# Fitting a nanobody to the loops of pseudoazurin

A histidine, set in a loop between a proline and a short helical stretch, marked the binding site on the target, pseudoazurin from Roseitalea. The binder was a nanobody, and each candidate was made by editing the best design so far, called the template. All complexes were modeled, so structures and binding outcomes alike were predictions rather than measurements.

Target sequence: MVFEPDFLRIEPGDTVKFIATDPAHNAESILEMIPEGAETFKGKINEEIEVTFDVEGLYGIKCLPHYAMGMVMTVAVGDVTEVPQNYLEGRIPPRARERFETQLSNL

Starting nanobody: QVQLQESGGGLVEAGGSLRLSCLGSGLFNSLLVTGWFRQAPGKEREFVASINLSGSSTNYADSVKGRFTISRDNAKNTVYLQMSSLKPEDTAVYYCAGYDEDAREVWGQGTQVTVSS

Structure prediction before any mutation:
Amino acid sequence: MVFEPDFLRIEPGDTVKFIATDPAHNAESILEMIPEGAETFKGKINEEIEVTFDVEGLYGIKCLPHYAMGMVMTVAVGDVTEVPQNYLEGRIPPRARERFETQLSNL
Amino acid sequence: QVQLQESGGGLVEAGGSLRLSCLGSGLFNSLLVTGWFRQAPGKEREFVASINLSGSSTNYADSVKGRFTISRDNAKNTVYLQMSSLKPEDTAVYYCAGYDEDAREVWGQGTQVTVSS
């Protein structure tokens, strides 16, 4: 169970559409894994949402019901080349951490 | 508003079977996703299986695929976990969790499963 794609680089002001192709999923920001000053978002289960990313930085995104099985995504907004200090220090399920580490290798 | 209560745990020999039940009260059918998680002593809680309200979408952790089956009976407000070919590694407290339309979660109190060799 994965986001597809699970890594995306965009420019500030770009909009990403999270499409519910399968039932039982949502997309929401991980509060400890967004840039300072960025707005959080939390989609409903089965909801298609559009999110405009105005603040440069890295965004960690999860499907809440399936976070522990590693359903996560990274959105890199702007010319981000480094992972912020403490980005992965929060409570992250082991499978999700492994996936984030792989996603971050795309920077 | 929704309460979940697990049952069916116990002691079983390796290779055996158990069926866990998650009984919902209140607005149980407001939960669009219901699932099972487990936690062994000294380990983090891990995902086991999930099922949506209609039963059309199920998911399993790789470690239980082919041995466990999640199902539901909406007339009884119950979600089941049929466990077979049990291994000592399956020993854990098993928790039922549900997620409503707003992705708000509710948890049961857990049921112990102990698999002896």

Numbering is sequential along each chain, not by an antibody scheme. In the starting model, that histidine, target H66, formed a hydrogen bond with binder S50 in CDR2, the second of three binding loops. The binder's framework residue F47 lay against target H66, A68 and M69. CDR1 touched target A24 and I45, while CDR3 met target K42, K44, I45, L64 and P65.

## The three loops and their hydrophobic contacts

The first candidate combined T34->V in CDR1, N52->F in CDR2 and Y99->F in CDR3. Modeling suggested that the binder lost much of its affinity. In the template, Y99 rested on target L64 and P65, N52 grazed target P23 and A24, and T34 had no steady partner. The candidate could not be placed reliably, and no single edit could be blamed.

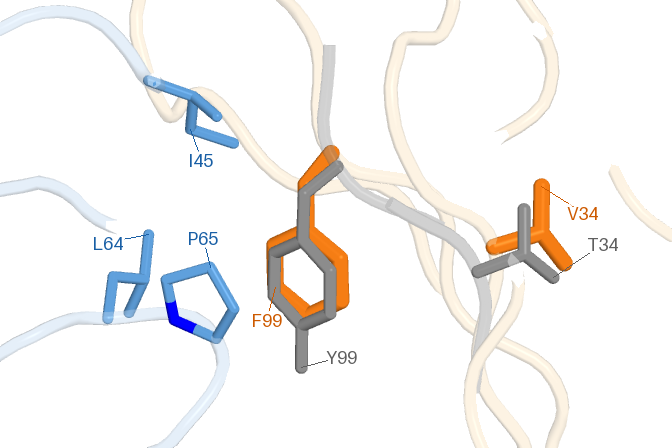
Binder edits Y99->F and T34->V are shown with old side chains in gray, new ones in orange, and target I45, L64 and P65 in blue. These views use one predicted model apiece and draw its polar contacts as dashes; the text goes by what most predictions agree on, which may be fewer bonds.

For V33->L, N52->S and Y99->F, the predicted binding verdict was far worse. Binder V33, in CDR1, had fitted against target A24. The longer leucine may have crowded that spot, but there was no dependable pose in which to check.

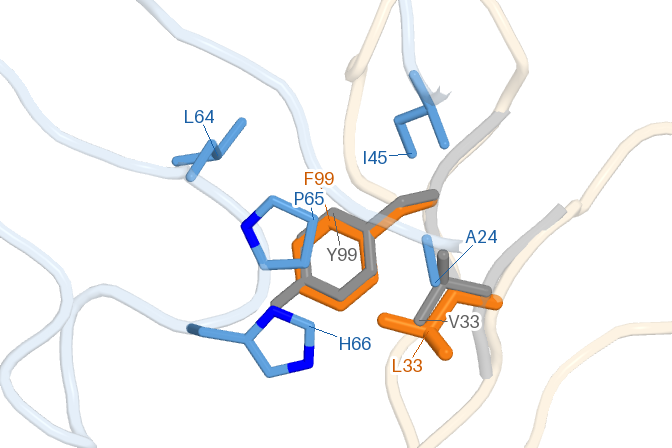
Binder edits V33->L and Y99->F appear with target A24, L64 and P65.

What L32->P, Y99->T and D102->I produced was much weaker predicted binding. The template's L32 had touched target I45, its Y99 had covered target L64 and P65, and its D102 had formed a salt bridge with target K44. No trustworthy pose emerged, plausibly because the edits constrained the CDR1 backbone while removing a ring and a charge from CDR3.

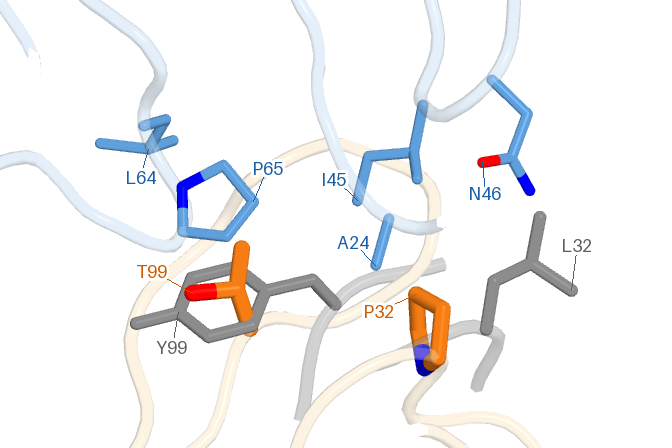
Binder edits Y99->T and L32->P appear with target I45, L64 and P65.

Against the template, the candidate with S57->F, Y99->F and A103->G lost on predicted affinity. In CDR2, F57 reached beyond target P23 to M1 and D22, and binder F99 kept the tyrosine's packing. Binder G103, however, gave up alanine's contact with target I45 and its backbone hydrogen bond to target K42, perhaps because glycine loosened CDR3. Elsewhere, binder E105 met target L64, while binder D62 lost its salt bridge to target R95.

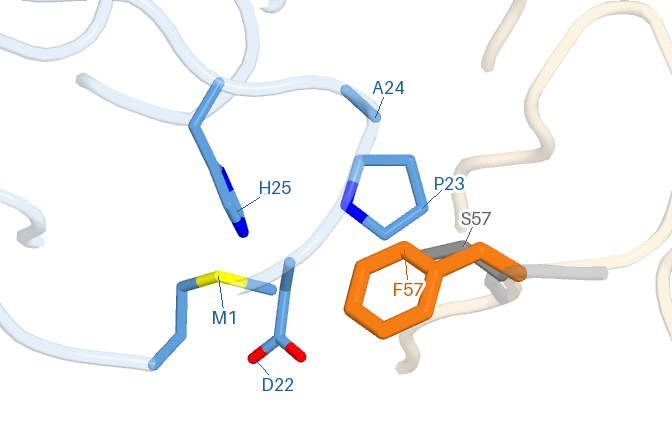
Binder edit S57->F appears with target M1, D22 and P23.

## The polar contacts and their neighbors

When it came to S50->G with D102->T, predicted binding got far worse. These edits removed the hydroxyl that bonded to target H66 and the carboxylate that paired with target K44. Either loss could have mattered, and the model found no convincing placement.

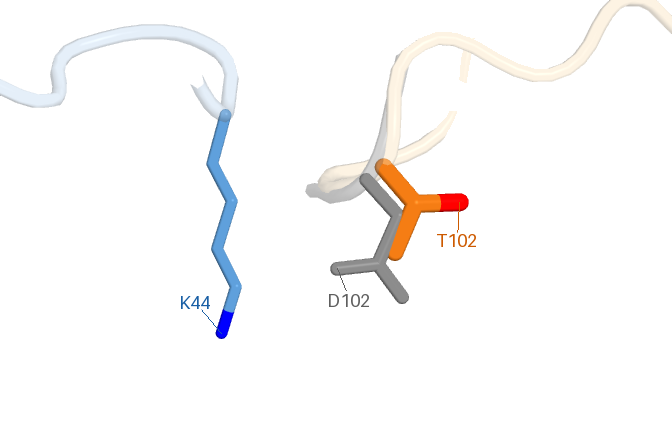
Binder edit D102->T appears with target K44.

Modeling suggested that, upon E101->R in CDR3, the binder roughly retained its affinity. Both side chains lay along target K44, and the backbone-to-backbone hydrogen bond with target I45 survived. Arginine brought a positive charge near the lysine, but contacts that did not depend on charge probably made this tolerable.

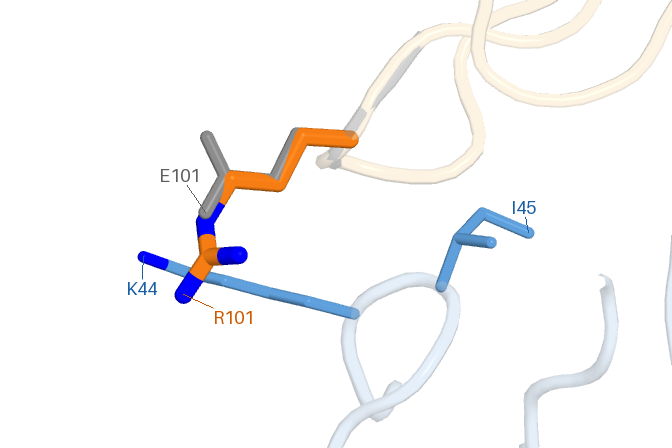
Binder edit E101->R appears with target K44 and I45.

For N52->D with E101->R, the predicted binding verdict was about steady. Binder D52 settled against target P23, which asparagine had only brushed, and R101 behaved as before. The closer contact brought no evident benefit, so the template stayed unchanged.

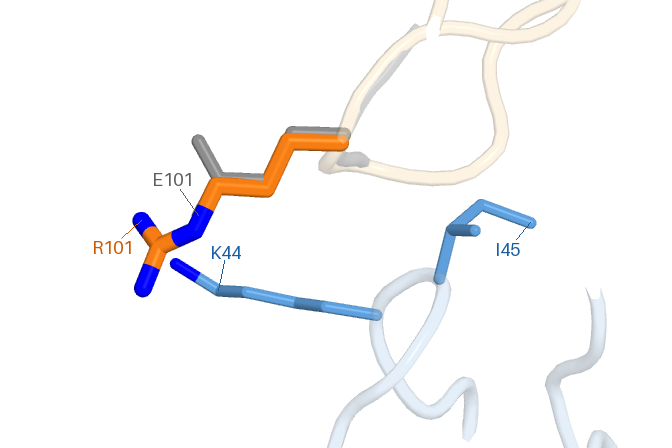
Target K44 and I45 are drawn beside binder edit E101->R.

What Y99->G, E101->Y and A103->R produced was far weaker computed binding. Glycine removed the ring that had rested on target L64 and P65, while arginine put bulk and positive charge where alanine had sat by target K42 and I45. Both were plausible causes, though the pose was too uncertain to tell.

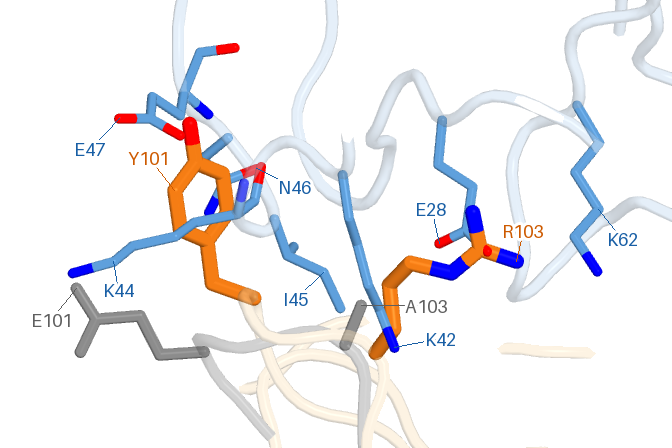
Binder edits A103->R and E101->Y, laid onto the template's pose, appear with target K42, K44 and I45.

Against the template, the candidate with V33->I, N52->M and D100->F lost heavily on predicted affinity. Binder V33 had leaned on target A24, whereas N52 and D100 had only skimmed the surface, the latter at target I45. All three side chains grew, which suggested crowding, but no reliable complex was available to show it.

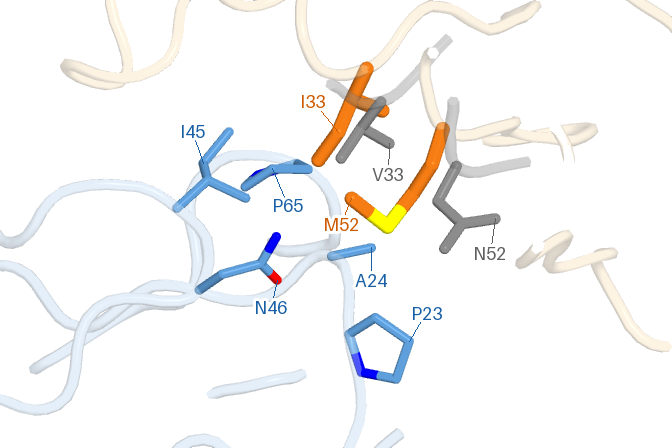
Binder edits V33->I and N52->M appear with target P23, A24 and I45.

## The face around the target's histidines

When it came to S50->N alone, predicted binding got worse. Asparagine still formed a hydrogen bond with target H66, but binder F47 lost its contact with that histidine. Serine's small size apparently let the bond and the neighboring aromatic packing coexist.

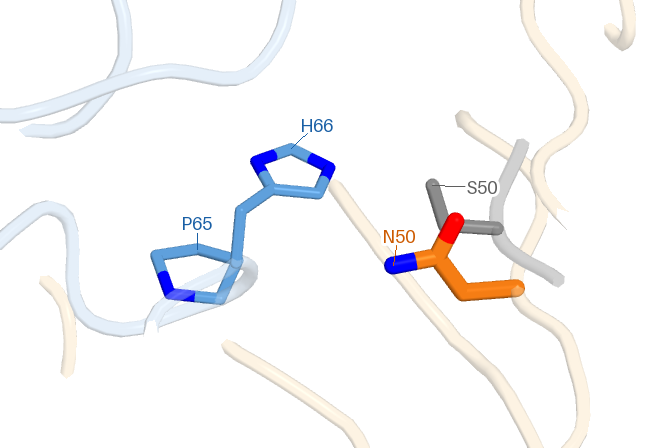
Binder edit S50->N appears with target P65 and H66.

Modeling suggested that, upon N52->D and N59->Y in CDR2, the binder gained affinity. Binder N59 had touched target M69. The tyrosine instead lay against target M1, H25 and H66, with hydrogen bonds to H25 and the backbone of P23, a good match for a ring with a polar tip. Binder D52 again met target P23. Both edits entered the template.

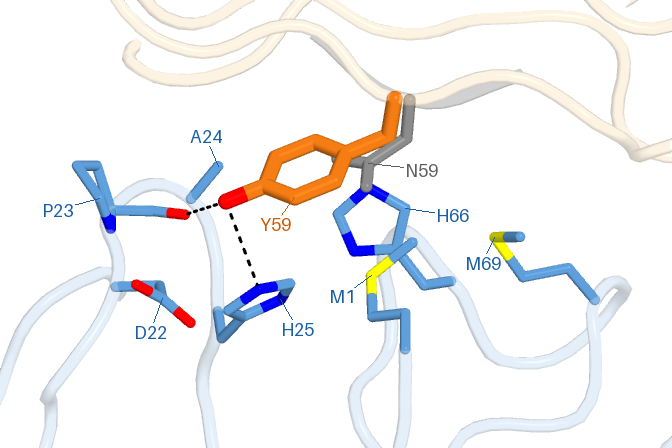
Binder edit N59->Y appears with target M1, P23, H25 and H66.

For Y59->A, the predicted binding verdict was roughly unchanged. Alanine touched only target M1 and M69, but binder S57 gained a hydrogen bond to the backbone of target P23, which may have compensated. The tyrosine's extensive contacts therefore seemed replaceable, although Y59 stayed in the template.

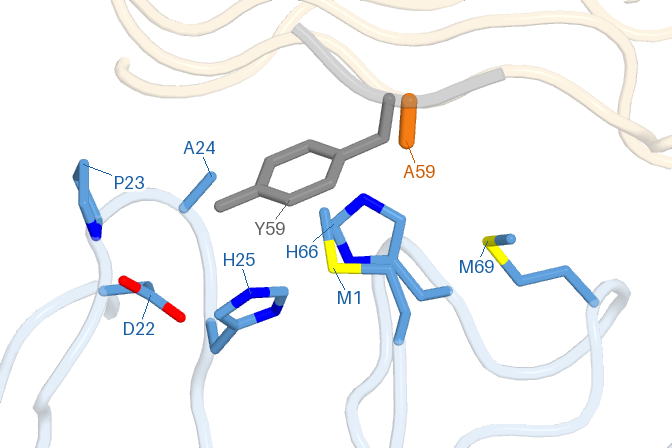
Binder edit Y59->A appears with target M1, H25 and M69.

What S50->R produced was weaker predicted binding. Arginine kept a hydrogen bond to target H66 and added packing there and on target A24. Yet binder Y59 lost both its hydrogen bonds while picking up target M69, and binder F47 left target A68. The long side chain seemed to gain contacts at its neighbors' expense.

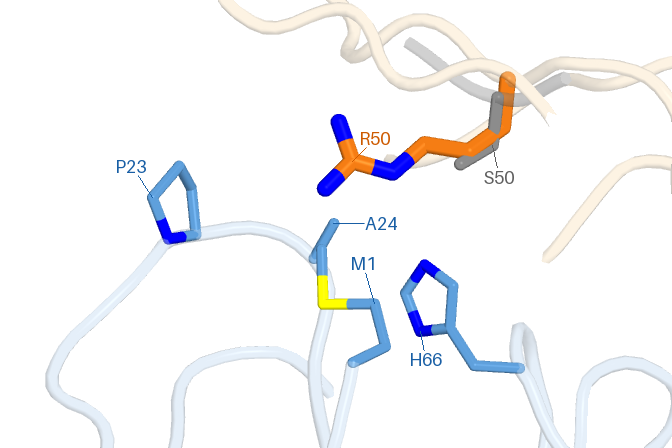
Binder edit S50->R appears with target A24 and H66.

Against the template, the T34->V candidate won on predicted affinity, and the edit was carried forward. Neither side chain steadily touched the target, so contacts did not explain the gain. Replacing a hydroxyl with a methyl group may have improved packing beneath CDR1. The same edit had been part of the first candidate, a reminder that a poor combination says little about each member.

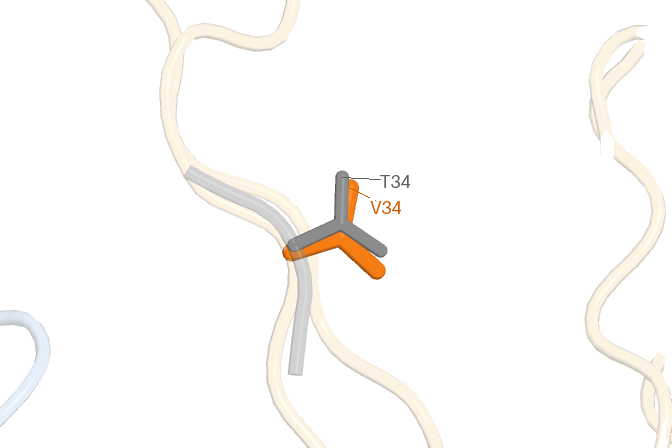
Binder edit T34->V is shown with no target residue close enough to draw.

When it came to S50->Y, predicted binding got much worse. A large ring replaced the serine that had bonded to target H66, and the binder no longer had a well-defined placement. As with asparagine and arginine, limited room was the likely reason.

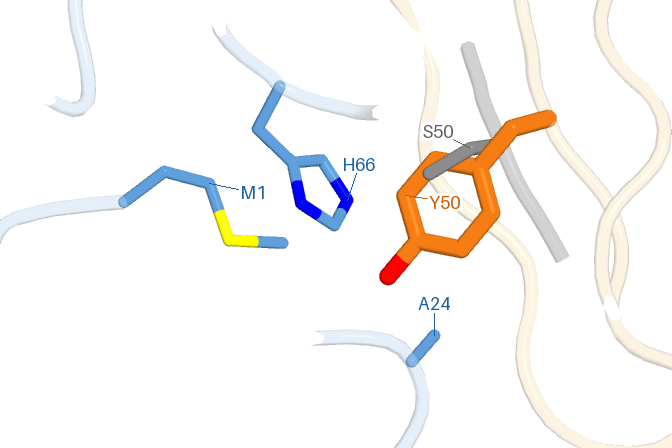
Binder edit S50->Y appears with target M1, A24 and H66.

Modeling suggested that, upon V33->L, S57->G and D100->N, the binder suffered a large loss of affinity. Binder L33 kept target A24 and P65 but lost I45, which valine reached in this template. Binder G57 let go of target P23, and N100 remained marginal. The effects also spread: binder S50 lost its bond to target H66, and F47 came off target H66 and A68, suggesting that the whole face had shifted.

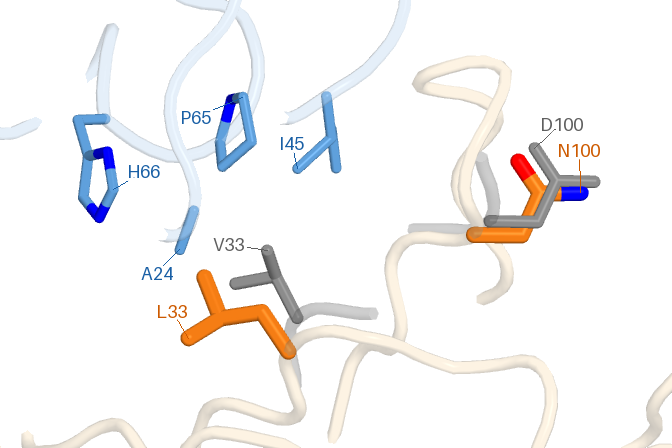
Binder edits V33->L and D100->N appear with target A24, I45 and P65.

For S50->I with Y59->K, the predicted binding verdict was far worse. Isoleucine pressed against target P65 and H66 but could not replace serine's hydrogen bond. Of the tyrosine's partners, lysine kept only target M1. Binder F47, S57 and A103 also lost their packing on target H66, P23 and I45, respectively.

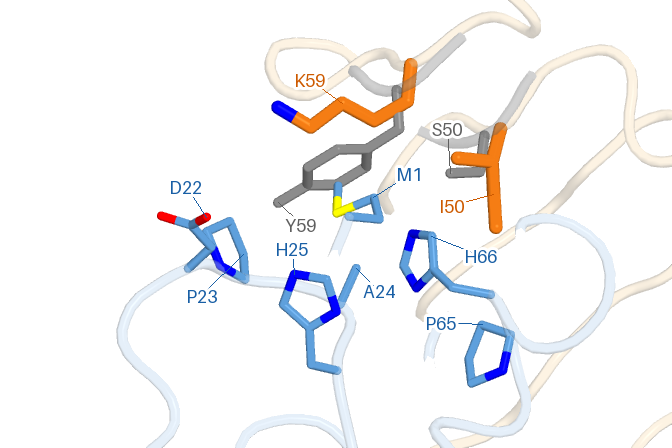
Binder edits Y59->K and S50->I appear with target M1, P65 and H66.

## CDR3 and the target's lysine loop

What D100->E with A103->S produced was weaker computed binding. Binder E100, like the aspartate, scarcely reached target I45. Binder S103 touched target K42 and formed hydrogen bonds with target N26 and the backbone of G43, but lacked alanine's backbone bond to K42 and packing on I45. The new polar contacts may have been a poor exchange.

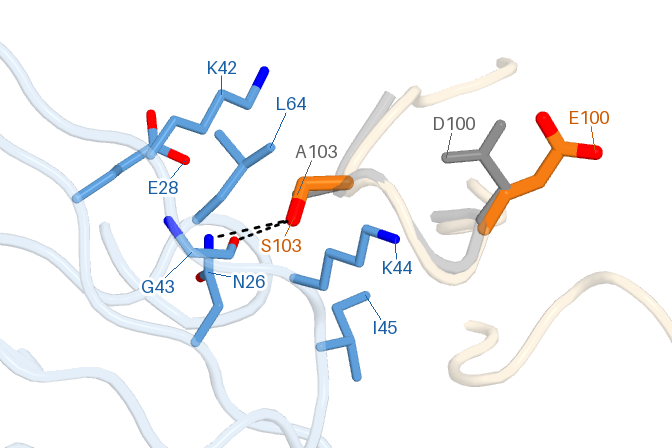
Binder edits A103->S and D100->E appear with target N26, K42, G43 and I45.

Against the template, the candidate with S57->T, E101->R and D102->E won on predicted affinity, and all three edits were kept. Binder T57 stayed on target P23, while E102, like D102 in this template, only grazed target K42 and K44. Binder R101 retained the backbone bond to target I45 and the packing on K44, despite their like charges, and added a salt bridge with target E47. That bridge may have helped, but E101->R alone had earlier been neutral, so the credit belonged to the combination.

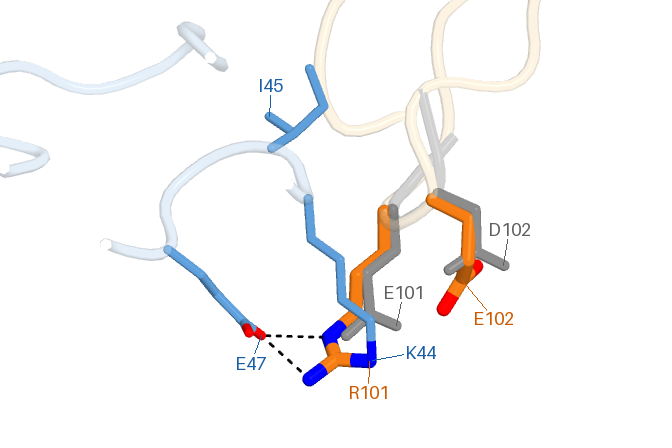
Binder edits E101->R and D102->E appear with target K44, I45 and E47.

## The interface as a whole

That candidate was the best overall, carrying T34->V, N52->D, S57->T, N59->Y, E101->R and D102->E. Its predicted binding was far better than the starting design's, and its interface was modeled with confidence.

Final nanobody: QVQLQESGGGLVEAGGSLRLSCLGSGLFNSLLVVGWFRQAPGKEREFVASIDLSGSTTYYADSVKGRFTISRDNAKNTVYLQMSSLKPEDTAVYYCAGYDREAREVWGQGTQVTVSS

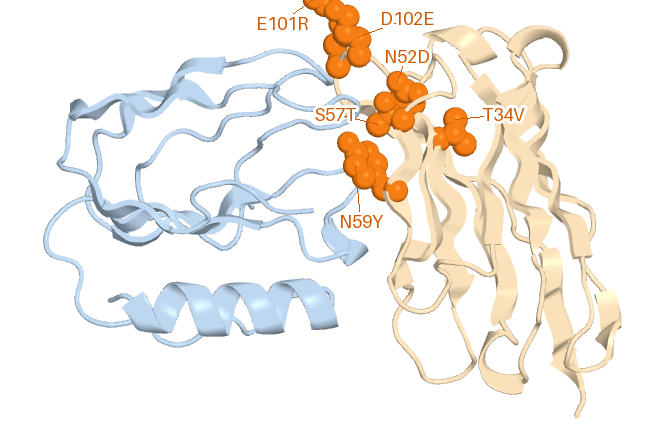
The whole final complex is shown with the target in pale blue, the binder in pale orange, and side chains that differ from the start as orange spheres.

The predictions favored a binder that met target H66 with a small hydrogen-bonding serine at position 50 and an aromatic F47, which also covered target A68 and M69. Around these, binder L32 and A103 supplied nonpolar contact with target I45, a compact V33 fitted target A24 and P65, and Y99 laid a ring on target L64 and P65. Those four positions were edited only in combinations, so their individual needs were less certain.

Binder position 59 accepted tyrosine, reaching both target histidines, or alanine. Serine or threonine suited position 57 beside target P23, and position 101 kept its backbone bond to target I45 with a long side chain of either charge. Away from the contact surface, valine was favored over threonine at binder position 34.

The predictions argued against replacing binder S50, and against combinations that enlarged V33, removed the ring at 99, replaced A103 or put glycine at a contact. Extra contacts were not favored when they displaced those already holding the target's histidines and I45.